Side-chain replacements in an antibody against a GGDEF domain

The starting design was an antibody Fv set against a GGDEF domain-containing protein from Ruminococcus sp. 5_1_39BFAA.

Target sequence: MILDINNLKQINDRYGHRSGDRLIITAAEYIKKSFGQQGKCYRIGGDEFLVICRSCSEEQTANAVAALQEQIKNETGEKGISLQIAAGYAVQRQEDTAESLFQRADNCMYENKEKMKRACR

Starting design: VH: EVKLVESGGGLVQPGGSLRLSCATSGFTFSRFNVAWVRQPPGKALEWLAFISNPRNGGTTDYSASVKGRFTISRDNSQSILYLQMNTLRAEDSATYYCARTLGGLRLFLYWGQGTLVTVSA VL: QVLMTQTPLSLPVSLGDQASISCRSSQSEEDLFIVSSVEWYLQKPGQSPKLLIYKEFFRASGVPDRFSGSGSGTDFTLKISRVEAEDLGVYYCFQFNGGWGTFGGGTKLEIK

Computed backbone of the complex, before any changes:
Amino acid sequence: MILDINNLKQINDRYGHRSGDRLIITAAEYIKKSFGQQGKCYRIGGDEFLVICRSCSEEQTANAVAALQEQIKNETGEKGISLQIAAGYAVQRQEDTAESLFQRADNCMYENKEKMKRACR
Amino acid sequence: EVKLVESGGGLVQPGGSLRLSCATSGFTFSRFNVAWVRQPPGKALEWLAFISNPRNGGTTDYSASVKGRFTISRDNSQSILYLQMNTLRAEDSATYYCARTLGGLRLFLYWGQGTLVTVSA
Amino acid sequence: QVLMTQTPLSLPVSLGDQASISCRSSQSEEDLFIVSSVEWYLQKPGQSPKLLIYKEFFRASGVPDRFSGSGSGTDFTLKISRVEAEDLGVYYCFQFNGGWGTFGGGTKLEIK
């Protein structure tokens, strides 16, 4: 599963790097709470995260993502800075290489991010 | 299929400047993170610089050895990665590799063949 | 800054031997992640590096199952169960930690 913090550059530009760093820390804490027992959580970029779960079903993964995104809706900062996370996942298929698996998760996250942009404003 | 080709290496005097290019093909360049890694003759690999894809804001990171002297950049329309090297020193003499990451992961799945930079009076 | 220490620097073996290469990192205390991992690369003479092992000890496509990774925290090991001639070269561990990537110093695997 690949997760991305929406609009982090814009938040850094408008509110400063300290506000952006707090969002990254908050995102990491939510991700660890949601997936830390079932999988291993990595930070793979400034605003991107990876979760690897070796024993999760597609249904378990989908439910966990929905629960994460619902919990995040309630995380509104005192200055009105809201945390938004785009997420994508893929469950390994028989024909997958590591590259094809991660690429399918990345494509899913990209689609989710684009859907969030169209719904916003 | 996936192909990365470095160019622009050569002989340069200390204090000089050089611009390296990495022409890429066989993948959608704007979807991937890319990096520069160097290897002095007979020595270990050294990670130098990283630039994220546009989705992640094109964020750059540098090793301490080159920060302030080298600038990584990308042209997503032409699928070219660049390294601008200023204030070159003898210790910058190395083979310079460009590399593409695996999706959003900061690990190097595909490498170019390298271009040699020699800094000598 | 993360330092990556590889041992040994040179590892002479006979074909068919087991080989074991160690990598130790100086992990940053400000990391938010619960898991530390390294990547392993092989550079054969005259070639660019190639990825062998990455996150959760996955083998890259085309890497034989005689290669395996293990370790946690700051200590990591690459094992080759039966060394073949095609395995010769210099092995590097790599760790990306926050905004910083670091290669180890390398381990040369060679025939004695």
């Amino acid at each position: 599963m690949i997760l991305d913090i929406n609009n982090l550059k814009q938040i850094n530009d408008r509110y400063g790097h300290r506000s952006g760093d707090r969002l990254i820390i908050t995102a990491a804490e939510y991700i660890k709470k949601s997936f830390g027992q079932q999988g291993k959580c990595y930070r793979i970029g400034g605003d991107e995260f990876l979760v690897i779960c070796r024993s999760c079903s597609e249904e378990q993964t989908a439910n966990a993502v929905a629960a994460l995104q619902e919990q995040i809706k309630n995380e509104t900062g005192e200055k009105g800075i809201s945390l938004q996370i785009a997420a994508g996942y893929a469950v390994q298929r028989q024909e997958d290489t590591a590259e094809s698996l991660f690429q399918r998760a990345d494509n899913c996250m990209y689609e989710n991010k684009e859907k969030m942009k169209r719904a916003c404003r | 299929e996936v192909k990365l080709v470095e160019s622009g290496g050569g002989l340069v005097q200390p204090g000089g400047s050089l611009r390296l290019s990495c022409a890429t093909s066989g993948f959608t360049f704007s979807r991937f993170n890319v990096a520069w890694v160097r290897q002095p003759p007979g020595k270990a690999l050294e990670w130098l610089a990283f630039i994220s894809n546009p989705r992640n804001g094109g964020t750059t990171d540098y090793s301490a050895s080159v920060k302030g002297r080298f600038t990584i950049s990308r042209d997503n329309s032409q699928s070219i990665l660049y390294l601008q090297m200023n204030t070159l020193r003898a210790e910058d003499s190395a083979t310079y590799y460009c590399a593409r990451t695996l999706g959003g992961l900061r690990l190097f799945l595909y490498w170019g063949q390298g271009t040699l930079v020699t800094v000598s009076a | 800054q993360v330092l990556m220490t590889q041992t040994p620097l040179s590892l002479p073996v006979s074909l068919g031997d087991q080989a074991s290469i160690s990598c130790r990192s100086s992990q940053s205390e400000e990391d938010l992640f619960i898991v530390s991992s390294v990547e392993w690369y092989l550079q054969k003479p005259g070639q660019s590096p190639k990825l062998l092992i990455y996150k959760e000890f996955f083998r890259a496509s085309g890497v034989p199952d005689r290669f395996s990774g293990s370790g946690s925290g700051t200590d990591f090991t690459l094992k080759i169960s039966r060394v073949e001639a095609e395995d010769l070269g210099v092995y590097y561990c790599f760790q990306f930690n926050g905004g910083w990537g670091t290669f180890g110093g390398g381990t040369k695997l060679e025939i004695k």

Residues are numbered sequentially along each chain, not by an antibody scheme. Nothing here was measured; every structure and effect is a prediction.

The heavy-chain CDR-H3 loop lay against target E99 and F102 on a helix and reached target I44 and L50, while CDR-H2 met target E48, D106 and Y110. The light-chain CDR-L1 and CDR-L2 loops covered the strand carrying target K40 and Y42, along with nearby I52 and R54. Each mutant was built on the best design so far, the baseline, and compared with it.

The first mutant combined heavy-chain L102K with light-chain F58E. The leucine had packed against target E99 and F102, the phenylalanine against target I52 and R54. Upon these replacements, the complex was predicted to form far less readily. No reliable pose emerged. Putting charges at two hydrophobic contacts was probably costly, though their effects could not be separated.

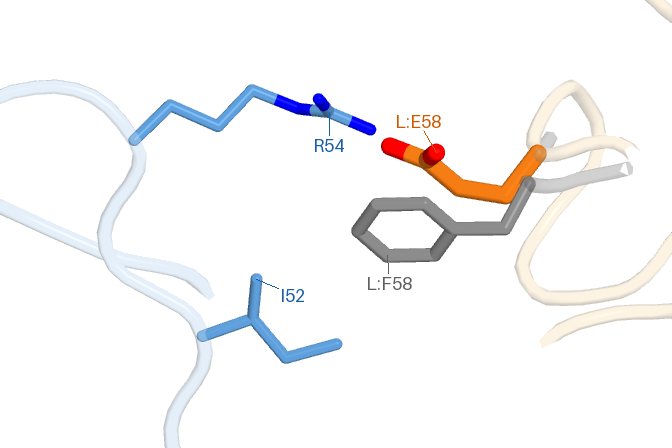
Light-chain F58E laid onto the earlier pose near target I52 and R54, with the old side chain gray, the new one orange and target residues blue. Only one of the repeated predictions is pictured each time, with dashes for its possible hydrogen bonds; the text follows the consensus of the predictions, so the two can differ.

Heavy-chain R100W came with light-chain L32F. The arginine had formed a salt bridge with target E99, and the leucine's backbone had hydrogen-bonded to target K32. This pair weakened predicted affinity and left the pose uncertain. Tryptophan cannot make that salt bridge, which may explain part of the loss.

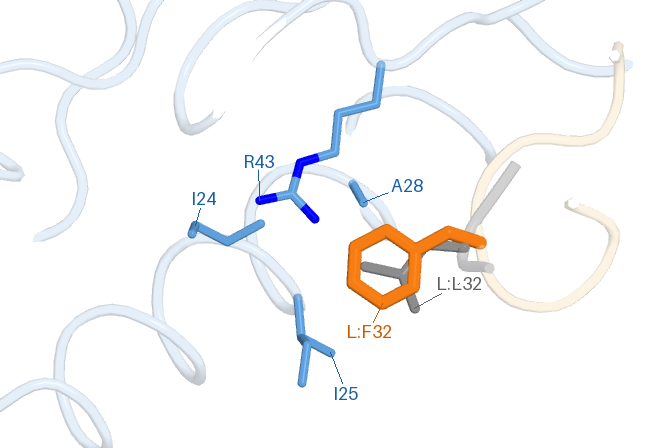
Light-chain L32F near target I24, I25, A28 and R43.

Light-chain I34L altered a CDR-L1 residue that had only grazed target K32, G36 and C41. With I34L, the model appeared to bind more tightly, and this became the baseline. The leucine packed against target C41, Y42 and R43. Moving the side chain's branch away from the backbone probably let it fit the strand better.

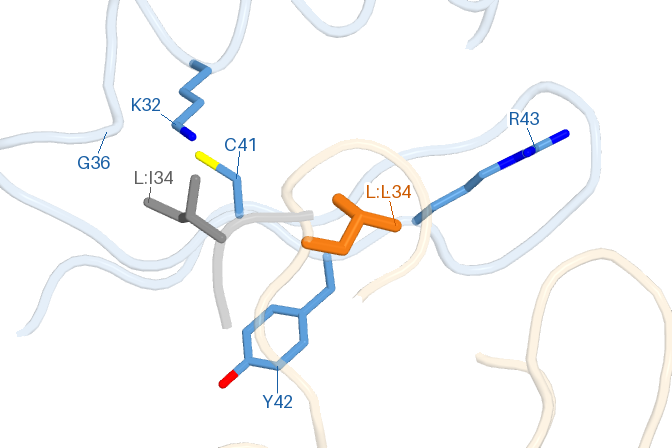
Light-chain I34L with target K32, G36, C41, Y42 and R43.

Light-chain E56N replaced a CDR-L2 glutamate that had salt-bridged target K40 and R54, hydrogen-bonded to Y42 and packed against I52. The result was a far worse predicted binder, with no dependable pose. The shorter, neutral asparagine presumably left this basic patch without an acidic partner.

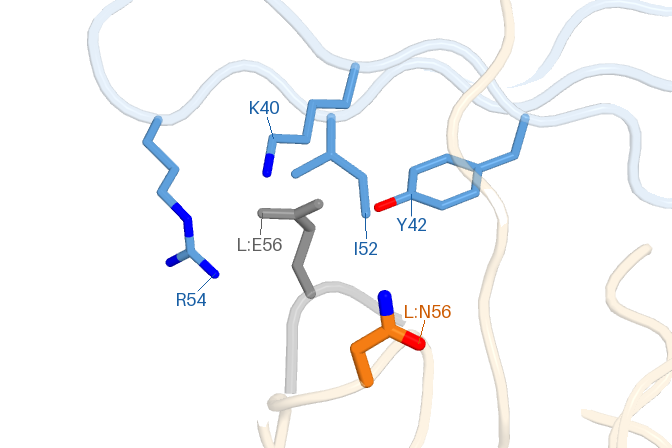
Light-chain E56N laid onto the earlier pose near target K40, Y42, I52 and R54.

Light-chain D31L changed a CDR-L1 aspartate with no lasting target contact. Its predicted affinity came out about even with the baseline, which was retained. The leucine found no partner either, suggesting that this side chain mattered little.

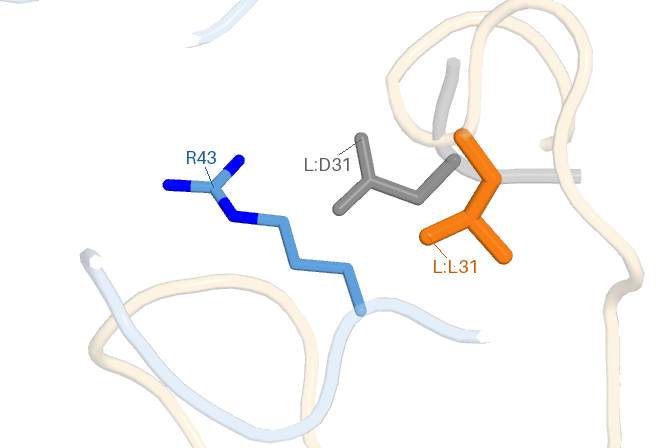
Light-chain D31L near target R43.

Light-chain S37I enlarged a serine resting against target Y42. Upon this replacement, the modelled complex formed less readily. The isoleucine reached target I44 as well, but light-chain V35 lost its backbone hydrogen bond with target C41 and its packing on K40. The extra bulk may have nudged the loop off the strand.

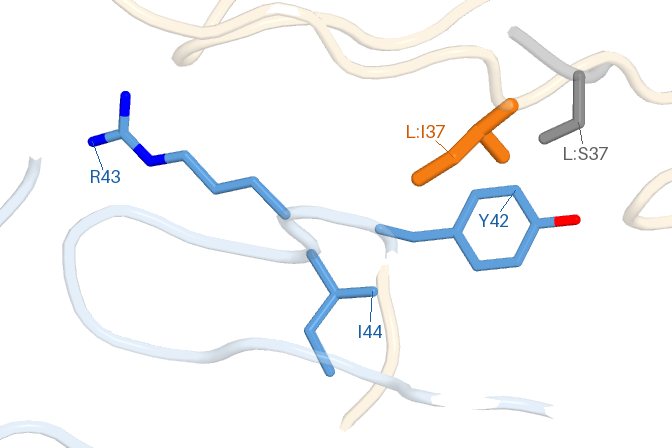
Light-chain S37I with target Y42, R43 and I44.

Light-chain L34N and E56G were tried together. The leucine had packed along target C41 to R43, and the glutamate had paired with target K40 and R54. Together they weakened predicted affinity. The pose shifted, the asparagine merely brushed target K32, and the glycine held nothing. The backbone bond to target C41 also went, so the loss probably reflected a generally looser light-chain grip.

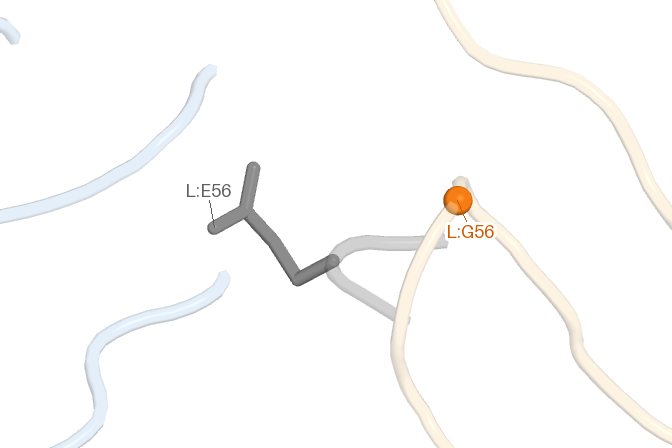
Light-chain E56G, with the old binder laid onto the new pose and no target residue close enough to draw.

Heavy-chain L109D replaced a CDR-H3 leucine that lay against target E99. With L109D, the model appeared to bind less tightly. The aspartate made no stable contact, and heavy-chain L105 left target F102. Repulsion between the new acid and target E99 was a plausible cause.

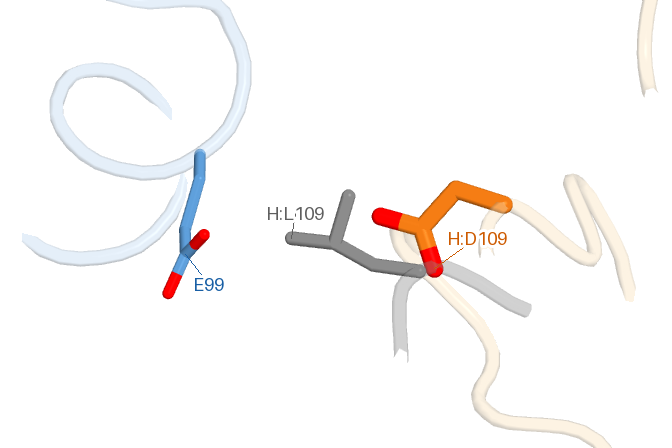
Heavy-chain L109D near target E99.

Heavy-chain N56R was paired with light-chain F57E. The asparagine had hydrogen-bonded to target E48, while the phenylalanine had no regular partner. This gave a better predicted binder and a new baseline. The arginine salt-bridged target E48 and D106 and packed on Y110. The glutamate salt-bridged target K40 and R54, although neighboring light-chain E56 lost its packing. Each new charge complemented its surroundings, so either or both could have helped.

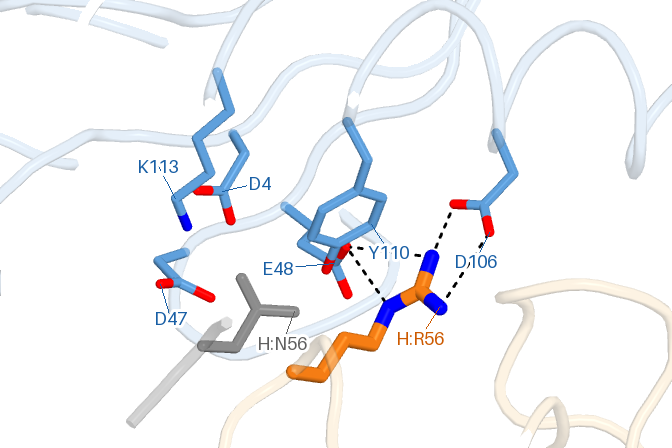
Heavy-chain N56R with target residues including E48, D106 and Y110.

Heavy-chain R106Y accompanied light-chain F96R. In the baseline, the arginine only skimmed target I44, and the CDR-L3 phenylalanine had no consistent contact. The mutant's predicted affinity came out behind. The tyrosine found no partner, the new arginine just reached target I44, and heavy-chain L105 lost its packing there. Disturbed neighbors may have mattered more than the replaced contacts.

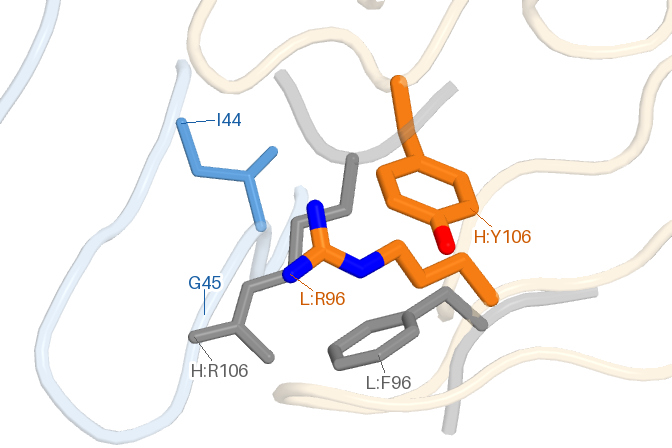
Heavy-chain R106Y and light-chain F96R near target I44 and G45.

Light-chain Y54F was combined with E56G. The framework tyrosine had packed on target A98 and F102; the glutamate had salt-bridged target K40 and hydrogen-bonded to Y42. Upon these replacements, the complex was predicted to form about as readily, and the baseline stood. Phenylalanine kept the ring's packing, while glycine made no contact. Light-chain E57, absent when E56 was replaced before, now also packed on target K40 and probably supplied the acid this patch needed.

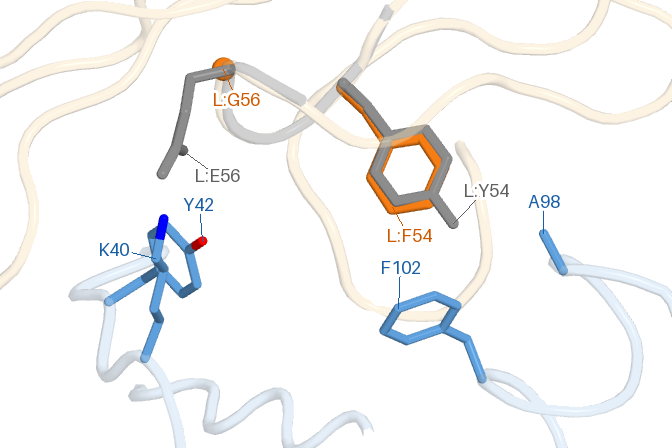
Light-chain Y54F and E56G with target K40, Y42, A98 and F102.

Heavy-chain S52Q came with light-chain E29D, F33N and S36D. Of the old residues, only the phenylalanine had steady contacts, by now with target E29 and K32. The set left predicted affinity about as it was and was not kept. The asparagine's backbone hydrogen-bonded to target K32, and the others touched little or nothing. These positions seemed peripheral, although opposing effects could have cancelled.

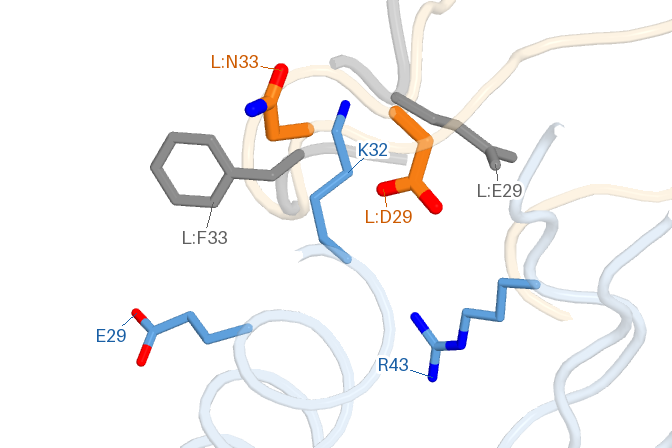
Light-chain F33N and E29D near target E29, K32 and R43.

Heavy-chain G104F was joined by light-chain F58Y. The CDR-H3 glycine had hardly reached target I44 and E48, and the light-chain ring had packed on target I52 and R54. With both, the model appeared to bind more tightly and became the baseline. Heavy-chain F104 settled among target I2, I44, L50, F102 and D106, taking over the L50 contact from heavy-chain L105. The tyrosine kept the old ring's partners. Filling a largely hydrophobic hollow was the likelier explanation, though neither replacement was tested alone.

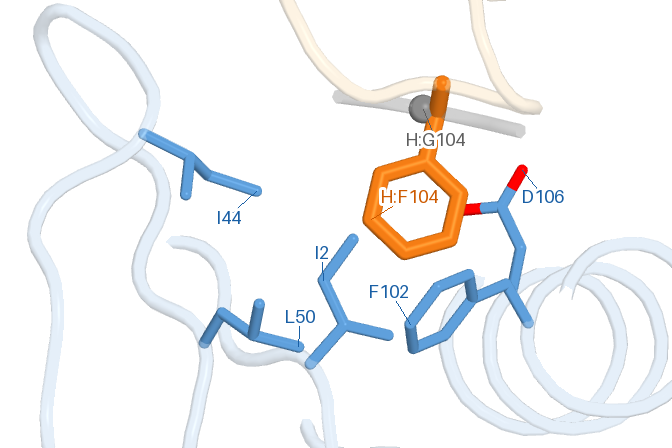
Heavy-chain G104F with target I2, I44, L50, F102 and D106.

Heavy-chain T101V went with light-chain F33Y. The threonine had grazed target E99; the phenylalanine had packed on target I25, with a backbone hydrogen bond to target K32. This made a far worse predicted binder. The valine had no steady partner, yet the tyrosine packed on target I25, A28 and E29 and hydrogen-bonded to the last. These contacts did not explain the large drop.

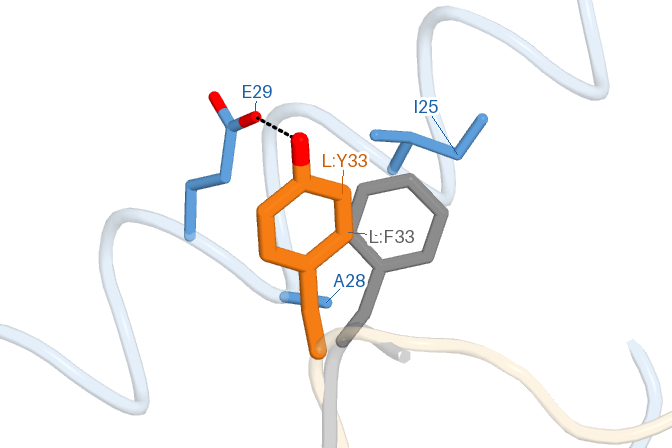
Light-chain F33Y with target I25, A28 and E29.

Heavy-chain F32I and R56P were made together. The CDR-H1 phenylalanine had lightly touched target E99, and the arginine had engaged target E48, D106 and Y110. Predicted affinity came out far behind the baseline. The isoleucine made no lasting contact, and the proline only brushed target K113. Lost salt bridges and proline's restricted backbone were likely contributors, even though heavy-chain R55 picked up target E48.

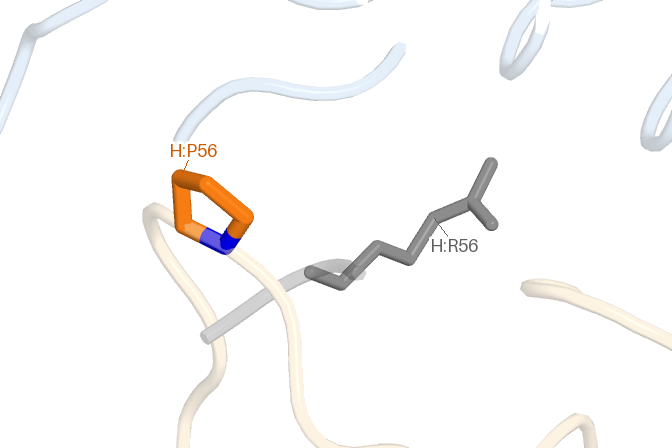
Heavy-chain R56P, with the old binder laid onto the new pose and no target residue close enough to draw.

Light-chain V35I was paired with Y54S. The valine had packed on target Y42 and shared a backbone hydrogen bond with target C41; the tyrosine had covered target A98 and F102. Upon these replacements, the modelled complex formed less readily. Isoleucine kept the valine's contacts and added target K40, but serine reached nothing, and light-chain E56 lost its salt bridge. Since phenylalanine had been tolerated at light-chain position 54, losing the ring was the probable cause.

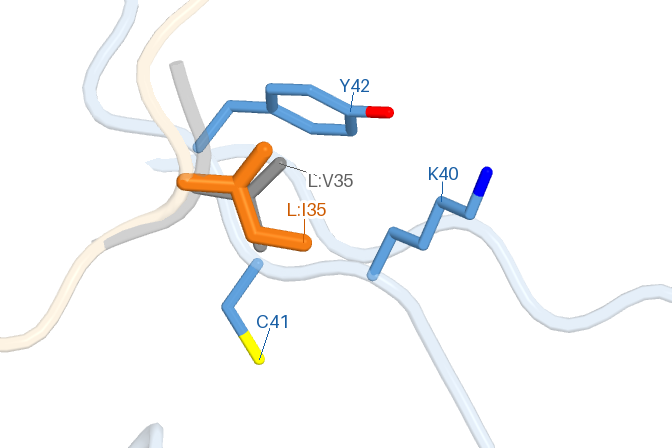
Light-chain V35I with target K40, C41 and Y42.

Heavy-chain G103V was combined with light-chain D31R, V35D and Y58F. The glycine had skimmed target E99, the aspartate had no stable partner, the valine had held target C41 and Y42, and the tyrosine had packed on target I52 and R54. The combination improved predicted affinity and was kept. Heavy-chain V103 packed on target E99, F102 and Q103. Light-chain D35 preserved the backbone bond, added a hydrogen bond to target C41's backbone, packed on K40 and Y42, and salt-bridged target K32. Light-chain R31 remained unengaged, and the restored F58 kept the same partners. The new valine and aspartate were the likeliest contributors, but neither was isolated.

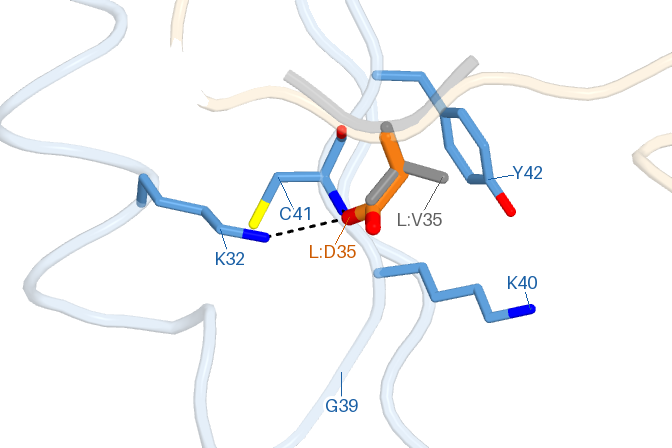
Light-chain V35D with target K32, G39, K40, C41 and Y42.

That mutant was the best design overall, carrying heavy-chain N56R, G103V and G104F and light-chain D31R, I34L, V35D and F57E. It was predicted to bind far better than the start, with moderate confidence in its interface.

Final design: VH: EVKLVESGGGLVQPGGSLRLSCATSGFTFSRFNVAWVRQPPGKALEWLAFISNPRRGGTTDYSASVKGRFTISRDNSQSILYLQMNTLRAEDSATYYCARTLVFLRLFLYWGQGTLVTVSA VL: QVLMTQTPLSLPVSLGDQASISCRSSQSEERLFLDSSVEWYLQKPGQSPKLLIYKEEFRASGVPDRFSGSGSGTDFTLKISRVEAEDLGVYYCFQFNGGWGTFGGGTKLEIK

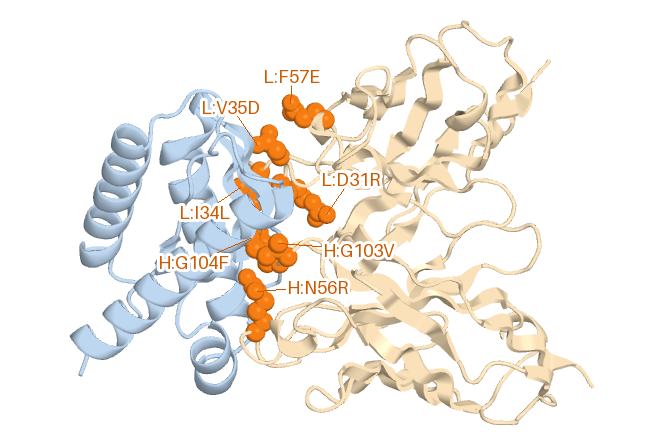
The whole final complex, with the target pale blue, the binder pale orange and side chains that differ from the start as orange spheres.

For this target, the predictions favored hydrophobic packing flanked by complementary charges. Heavy-chain L102, V103, F104 and L105 covered the surface around target F102, with the aromatic ring reaching I2, I44 and L50. Rings at light-chain 54 and 58 suited target A98 and F102, and I52 and R54, respectively. Along the strand at target C41, the models preferred leucine at light-chain 34, an intact backbone hydrogen bond at 35 and a small residue at 37.

Arginines at heavy-chain 55, 56 and 100 matched acidic target D106, E48 and E99. Basic target K40 and R54 called for an acid at light-chain 56 or 57, and target K32 paired with aspartate at light-chain 35. The predictions argued against an acid at heavy-chain 109, extra bulk at light-chain 37 and leaving the basic patch unpaired. Less certainly, because those replacements came in pairs, they disfavored charges at heavy-chain 102 or light-chain 58, losing the ring at light-chain 54, and giving up the arginine at heavy-chain 56 or 100.